The binder covered a largely nonpolar surface of the DUF3211 domain-containing protein from Candidatus Aramenus sulfurataquae, where a helical stretch lies beside a strand hairpin and neighbouring loops. All structures and binding outcomes described here were computed, and none was measured in an assay.

Target sequence: MIIEVVFRLTHETDAFLKVVSDPSFLIPKAFPPVYSVEVNESRFVAYGKYMGMPFTISGNVFTGENSVIYAFTLSAKGGKGSGRLTVSALGESGSIKLDFEGFMHRLVGTFLIRKWLENFAKNLNEEVRLERIKRKI

Starting design, a 79-residue minibinder: MDDETKIAFFGRYAEKIDEAAVDLFDRGLDFSAPGAFLQMLQFLAERYGLDDPDFRRVAEEERRAEERAARRRARRRAA

Structure prediction before any mutation:
Amino acid sequence: MIIEVVFRLTHETDAFLKVVSDPSFLIPKAFPPVYSVEVNESRFVAYGKYMGMPFTISGNVFTGENSVIYAFTLSAKGGKGSGRLTVSALGESGSIKLDFEGFMHRLVGTFLIRKWLENFAKNLNEEVRLERIKRKI
Amino acid sequence: MDDETKIAFFGRYAEKIDEAAVDLFDRGLDFSAPGAFLQMLQFLAERYGLDDPDFRRVAEEERRAEERAARRRARRRAA
């Protein structure tokens, strides 16, 4: 499954990528069922619940010049999946690309995931602005 | 209801569940909250017309489970 959303970016690339490289900021906002994230250096583990079914997302964050990549595994009782979430900043444009395969296709359909990412992208400039104020960056 | 039964249910009605989930997200449903699955089942019955015996069995089982859970929550608050 591949989903890509493009949006207008109103932040400097470096400041934007610094905020979105934080799994505690990005993961719960991109995936609303996530309620907790633990971070250790580039590694993260996120905990969520979807209609009463607990799941975890674990992986690593890789930061490039114009992008941040979340490489992750999703685990639930019914199975596992793996994916890559890439957030890119190119000039005045940003993009979010999710490439995901595995079990979760049976629980959460493509339309709902696209809706989550579209909603995340729609609010992202403002959420980053608020986070930059909080962190004084 | 156990996770295995939910997973089988989601597979069986996957297309309608995906459509209903988008509608419910737009209506503000918190999919992580208690009772989210029951709200999905009620929405599928009302707006998508699901009423076959297997659907009804799952819906009734979840309705009863949520009634028990709601009573437990109310007792904890009263204590």

At the start, the binder's first helix ran along the target. Binder Asp3, Lys6, Ile7 and Phe10 lay among target Tyr50, Met51, Met53, Lys77, Phe103 and Leu107, while binder Asp18, Ala21, Val22, Phe25 and Asp26 faced the target stretch from Gly109 to Asn119. Phe31 in the binder's loop, with Ala36, Phe37 and Met40 in its second helix, gathered around target Met51. Each round changed the best design so far and was compared with it.

Round 1 tried V22Y, which was predicted to weaken binding. The binder's valine had rested against target Phe111, Leu112 and Lys115, and the tyrosine touched only Phe111 and Lys115. In this setting, the larger ring may have been unable to settle near the leucine.

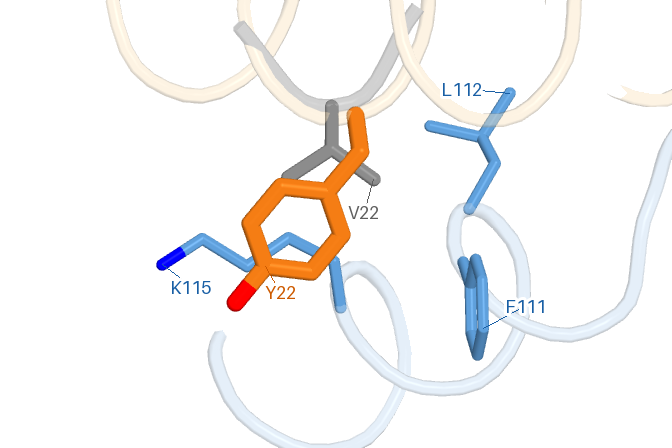
V22Y beside target Phe111, Leu112 and Lys115, with the old side chain in gray, the new one in orange and target residues in blue, as in every close-up. In every panel, a dashed line is a polar contact in that particular model; the text goes by what most predictions agree on, which may be fewer bonds.

In round 2, G11Y left predicted affinity about the same, and it was not kept. The glycine, in the binder's first helix, had made no stable contact, whereas the tyrosine reached target Arg106. That extra contact apparently added little.

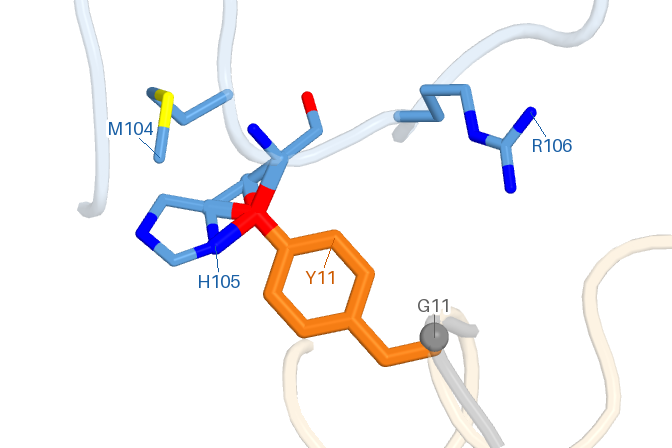
G11Y with target Met104, His105 and Arg106.

D3T, in round 3, made no appreciable difference to predicted binding and was also left behind. Near the start of the binder's first helix, threonine kept the aspartate's contact with target Lys77 and added target Met53. The negative charge therefore seemed dispensable, despite the nearby lysine.

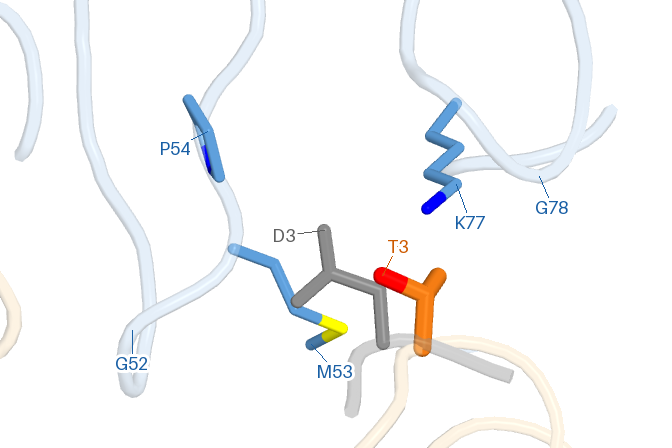
D3T near target Met53, Lys77 and Gly78.

Round 4 brought K6M+S32Q, and predicted affinity was lower. Methionine still touched target Met53 but could not supply the lysine's hydrogen bond to the target Met51 backbone. In the binder's loop, glutamine traded the serine's contact with target Pro33 for one with Lys49 and a hydrogen bond to the Pro32 backbone. Losing the donor at position 6 was a plausible cost, though neither mutation was tested alone.

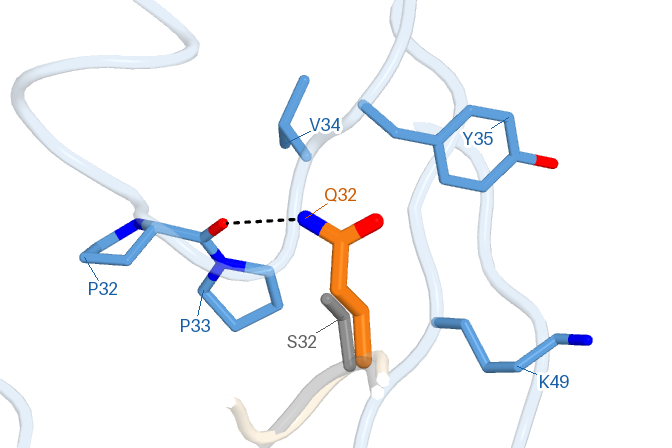
S32Q among target Pro32, Pro33, Tyr35 and Lys49.

For round 5 the mutation was F37Y, and it was predicted to diminish binding. The ring stayed on target Met51 and also reached Gly52. Elsewhere some contacts formed, but binder Lys6 lost its hydrogen bond to target Met51 and binder Phe10 left target Tyr50. The added hydroxyl may have crowded the site and displaced its neighbours.

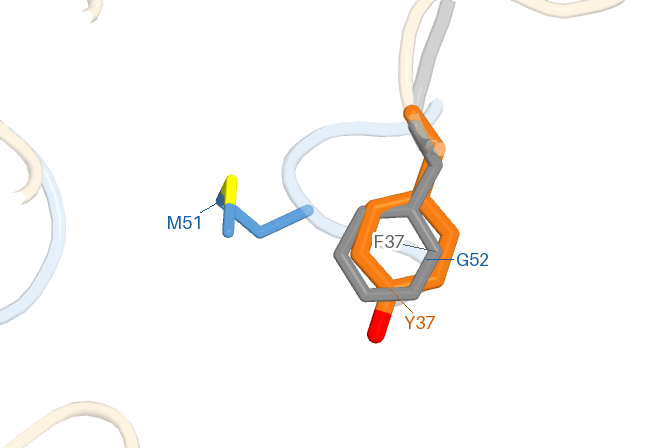
F37Y at target Met51 and Gly52, with the old binder laid onto the new pose.

With F10L+F37I in round 6, predicted affinity was far lower. The complex could not be modelled reliably, so the new contacts were unknown. Binder Phe10 had spanned target Tyr50, Met51, Met53 and Leu107, and binder Phe37 had also lain on Met51. Replacing both rings with smaller side chains probably left this nonpolar patch underfilled.

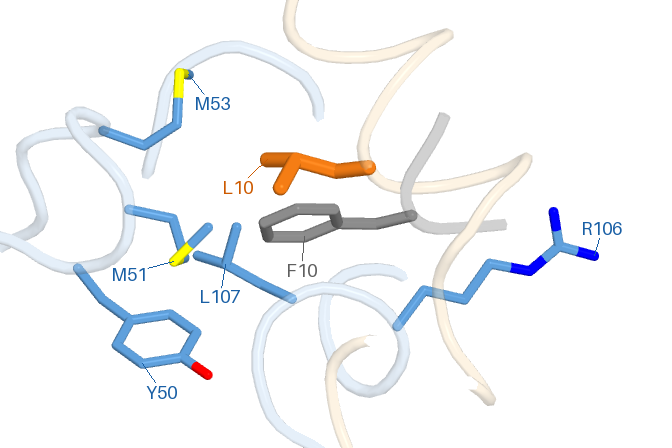
F10L with target Tyr50, Met51, Met53 and Leu107.

Round 7 tested A36F, which was predicted to weaken binding greatly. Like the alanine, the phenylalanine touched only target Met51. However, binder Phe10, Phe25 and Phe31 lost their contacts with target Tyr50, Leu112 and Met51, respectively. This suggested that a bulky group here wedged the surrounding side chains away from the target.

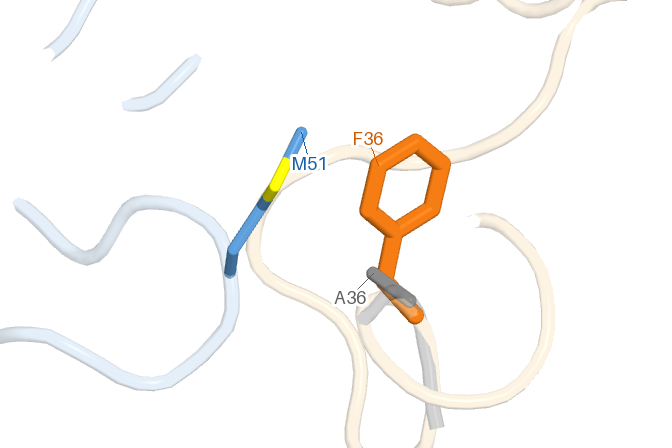
A36F next to target Met51.

Predicted affinity for F25M+F31W, in round 8, was lower. Methionine kept the contacts of binder Phe25 with target Lys115, Trp116 and Asn119 but lost Leu112. Tryptophan preserved all the contacts of binder Phe31, including the backbone hydrogen bond with target Met51, and added target Pro33 and Trp116. The cost could have come from losing one ring or from accommodating a larger one.

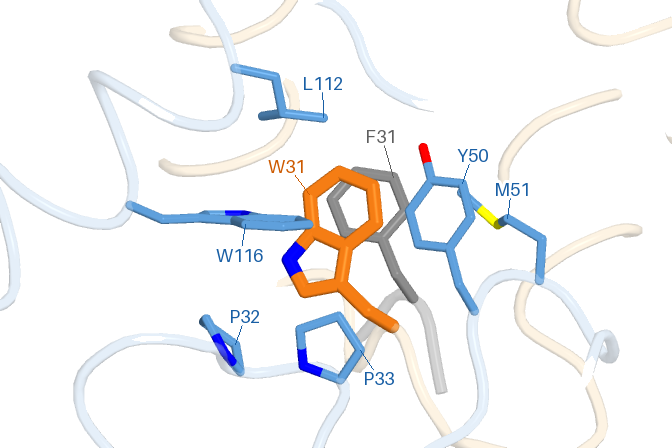
F31W among target Pro33, Tyr50, Met51, Leu112 and Trp116.

Round 9 paired F31V+A36L and was predicted to diminish binding sharply. Valine retained the backbone hydrogen bond and target Tyr50, and gained Pro33 and Trp116, but it no longer rested on Met51 or Leu112. Leucine at binder position 36 still touched target Met51. Crowding there would fit the A36F result, although the missing ring at position 31 may also have mattered.

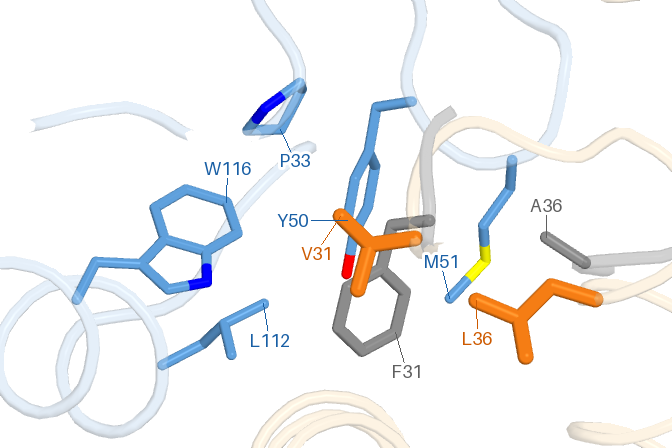
F31V+A36L with target Pro33, Tyr50, Met51, Leu112 and Trp116.

In round 10, K6R was predicted to strengthen binding, and it became the best design so far. Arginine kept the hydrogen bond to the target Met51 backbone and the contact with Met53, and added Gly52. Its broad, flat guanidinium group may have suited this turn, donating to a carbonyl while lying against the chain. Nearby, binder Ile7 shifted from target Phe103 toward Met53, and binder Phe10 lost target Tyr50.

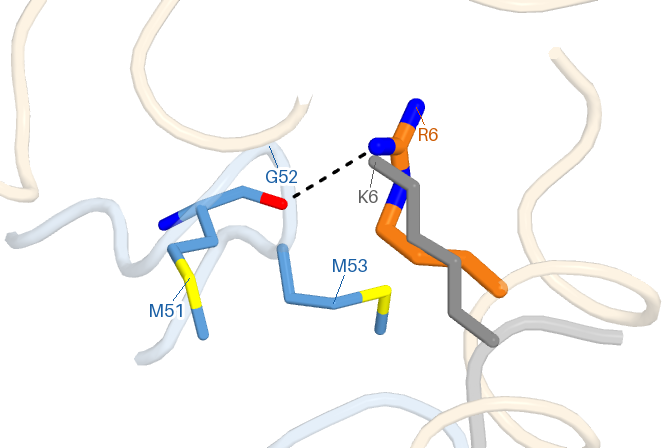
K6R along target Met51, Gly52 and Met53.

Round 11 added G11L+D18E, with essentially no change in predicted affinity, and the pair was not retained. Leucine reached target Leu107, where the glycine had only grazed Arg106. Binder Asp18 had been hydrogen-bonding to the backbone of target Thr110, Phe111 and Leu112, and glutamate kept the bonds to Thr110 and Phe111. Either acid could plausibly accept hydrogen bonds from the amides exposed at the start of this target helix.

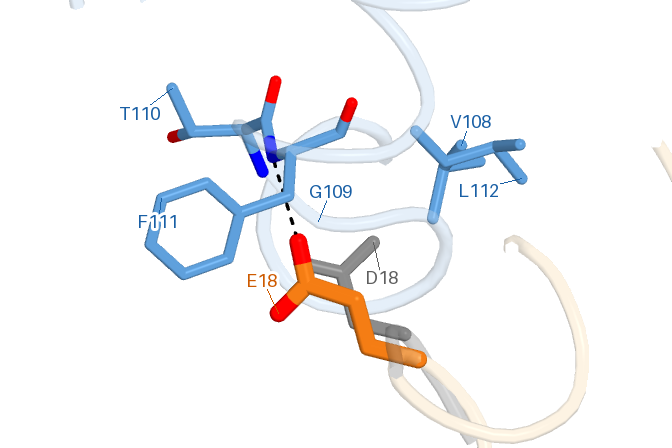
D18E at target Gly109, Thr110, Phe111 and Leu112.

D18E+F31Y+M40L, in round 12, was predicted to boost binding, and all three mutations were carried forward. This time glutamate kept all the aspartate's backbone hydrogen bonds. Tyrosine held on to target Tyr50 and Met51, gave up Leu112, reached Pro32 and Pro33, and both touched and hydrogen-bonded to Trp116. Leucine replaced methionine against target Met51, which binder Leu29 now contacted too. The bond to Trp116 was an attractive explanation, but no variant isolated it.

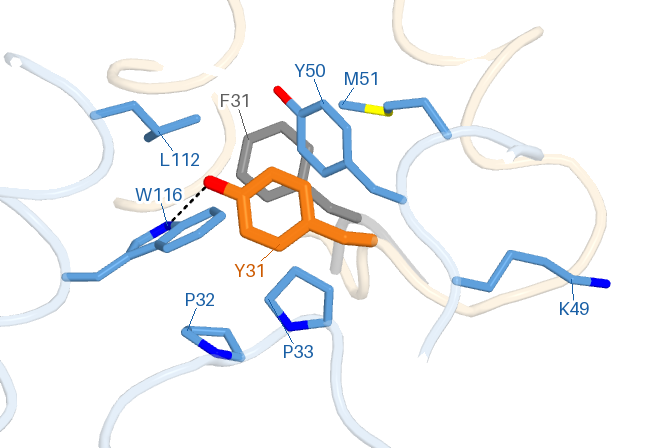
F31Y among target Pro32, Pro33, Tyr50, Met51 and Trp116.

Round 13 introduced I17A+V22Y, and predicted affinity was higher, making this the best design so far. Neither isoleucine nor alanine at binder position 17 touched the target consistently. Tyrosine kept the valine's contacts with target Leu112 and Lys115 and added Phe111. V22Y had been unfavorable in round 1, when it lost Leu112, so its fit seemed to depend on context. Either I17A or the mutations adopted in between could have made the difference.

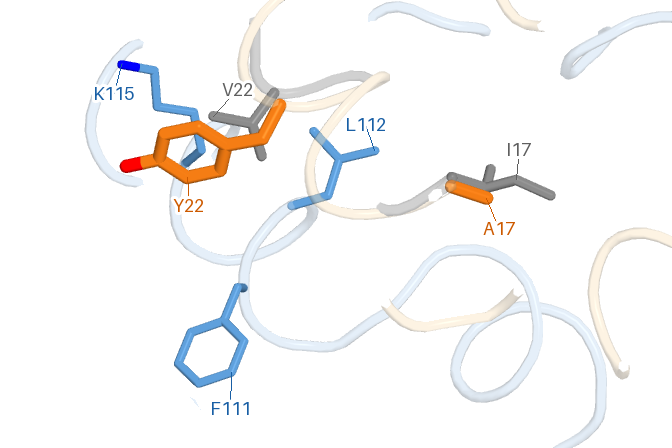
I17A+V22Y with target Phe111, Leu112 and Lys115.

In round 14, D3H+Y31W+F37I gave a much lower predicted affinity, and no dependable binding arrangement emerged. The mutations removed the aspartate beside target Lys77, the tyrosine hydroxyl near target Trp116 and a ring on target Met51. Since position 3 had tolerated threonine, the other two looked likelier causes, and each had appeared in an earlier unfavorable combination.

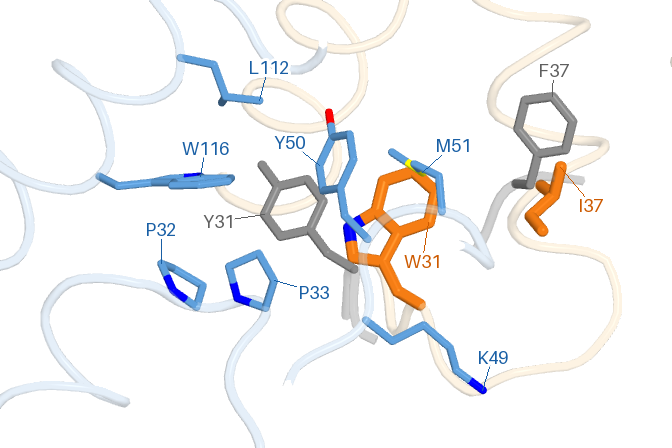
Y31W+F37I near target Pro33, Tyr50, Met51 and Trp116, with the variant laid onto the earlier design's pose.

F37W, the mutation in round 15, was predicted to weaken binding. Tryptophan touched target Met51 just as phenylalanine had, so the contacts did not explain the result. Together with F37Y, it suggested that this spot in the binder's second helix had little room for anything larger than a phenyl ring.

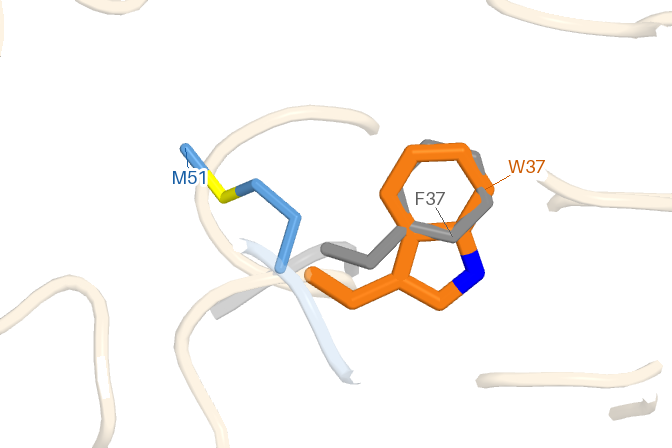
F37W against target Met51.

Round 16 combined I7L+F25Y+F37Y, and predicted affinity was far lower. Leucine extended the isoleucine's contact with target Phe103 to Met53, Gly78 and Leu107. Binder Tyr25 kept the phenylalanine's partners, added target Pro32 and hydrogen-bonded to target Asn119, while binder Tyr37 stayed on target Met51. These richer contacts did not account for the drop. F37Y had been unfavorable alone, but the other mutations could have shared the cost.

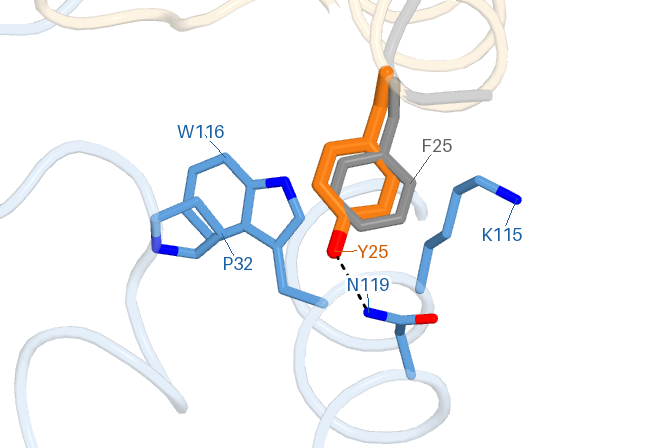
F25Y with target Pro32, Lys115, Trp116 and Asn119.

In round 17, R6S+I7Y was predicted to diminish binding substantially. Serine made no lasting target contact, giving up the arginine's hydrogen bond to Met51 and its packing against Gly52 and Met53. Tyrosine kept target Phe103 and added Met53, while binder Phe10 lost target Tyr50. As with K6M, losing a long donor at position 6 was a likely contributor, though the bulkier Tyr7 could not be ruled out.

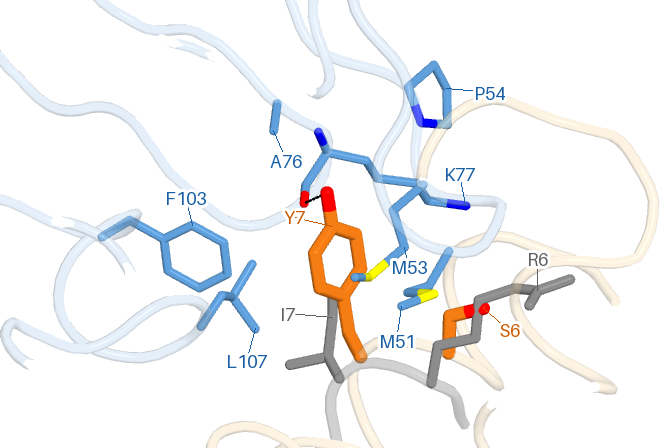
R6S+I7Y near target Met51, Met53, Lys77 and Phe103.

Round 18 tried E18F+L40N, which was predicted to weaken binding severely and yielded no trustworthy model of the complex. Phenylalanine had no way to replace the glutamate's hydrogen bonds to the backbone of target Thr110, Phe111 and Leu112. Asparagine put a polar group where leucine had covered target Met51. Either chemical mismatch could have been responsible.

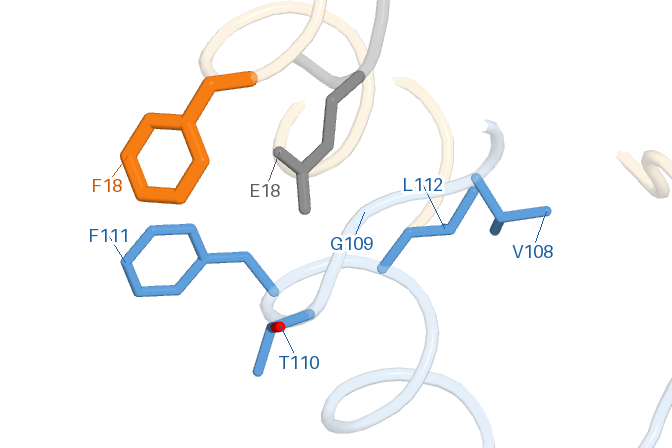
E18F at target Gly109, Thr110, Phe111 and Leu112, with the variant laid onto the earlier design's pose.

The best design overall came from round 13 and carried K6R+I17A+D18E+V22Y+F31Y+M40L. Its predicted affinity was far higher than that of the start, and its interface was modelled with confidence.

Final design: MDDETRIAFFGRYAEKAEEAAYDLFDRGLDYSAPGAFLQLLQFLAERYGLDDPDFRRVAEEERRAEERAARRRARRRAA

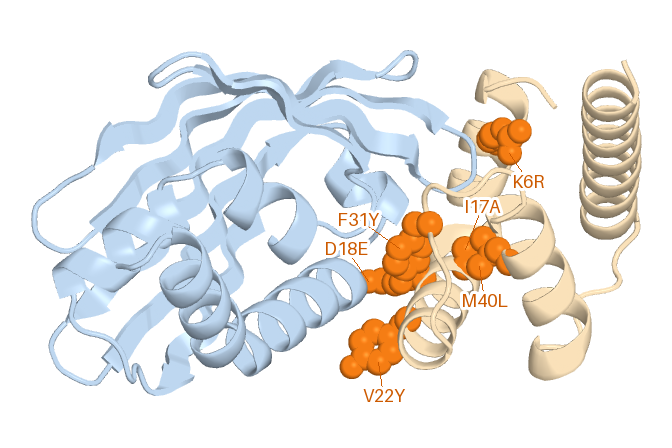
The whole final complex, with the target in pale blue, the binder in pale orange and the side chains that differ from the start as orange spheres.

The predictions favored a close-fitting, nonpolar enclosure around target Met51, built from binder Phe10, Leu29, Tyr31, Ala36, Phe37 and Leu40. Position 36 did best small, and position 37 as phenylalanine. Around this core, they favored a long hydrogen-bond donor at binder position 6, preferably arginine, for the Met51 backbone, and an acid at position 18 for the backbone of target Thr110 to Leu112.

The best combination also placed binder Tyr31 against target Trp116, Phe25 and Tyr22 along the target helix, and Ile7 on target Phe103. Binder Asp26 formed a salt bridge with target Lys115, though it was never varied. Substitutions at binder positions 3 and 11 brought no evident gain. The predictions argued against enlarging positions 36 or 37, and, less directly because these mutations came in combinations, against removing the polar anchors at 6 and 18 or the rings at 10, 25 and 31.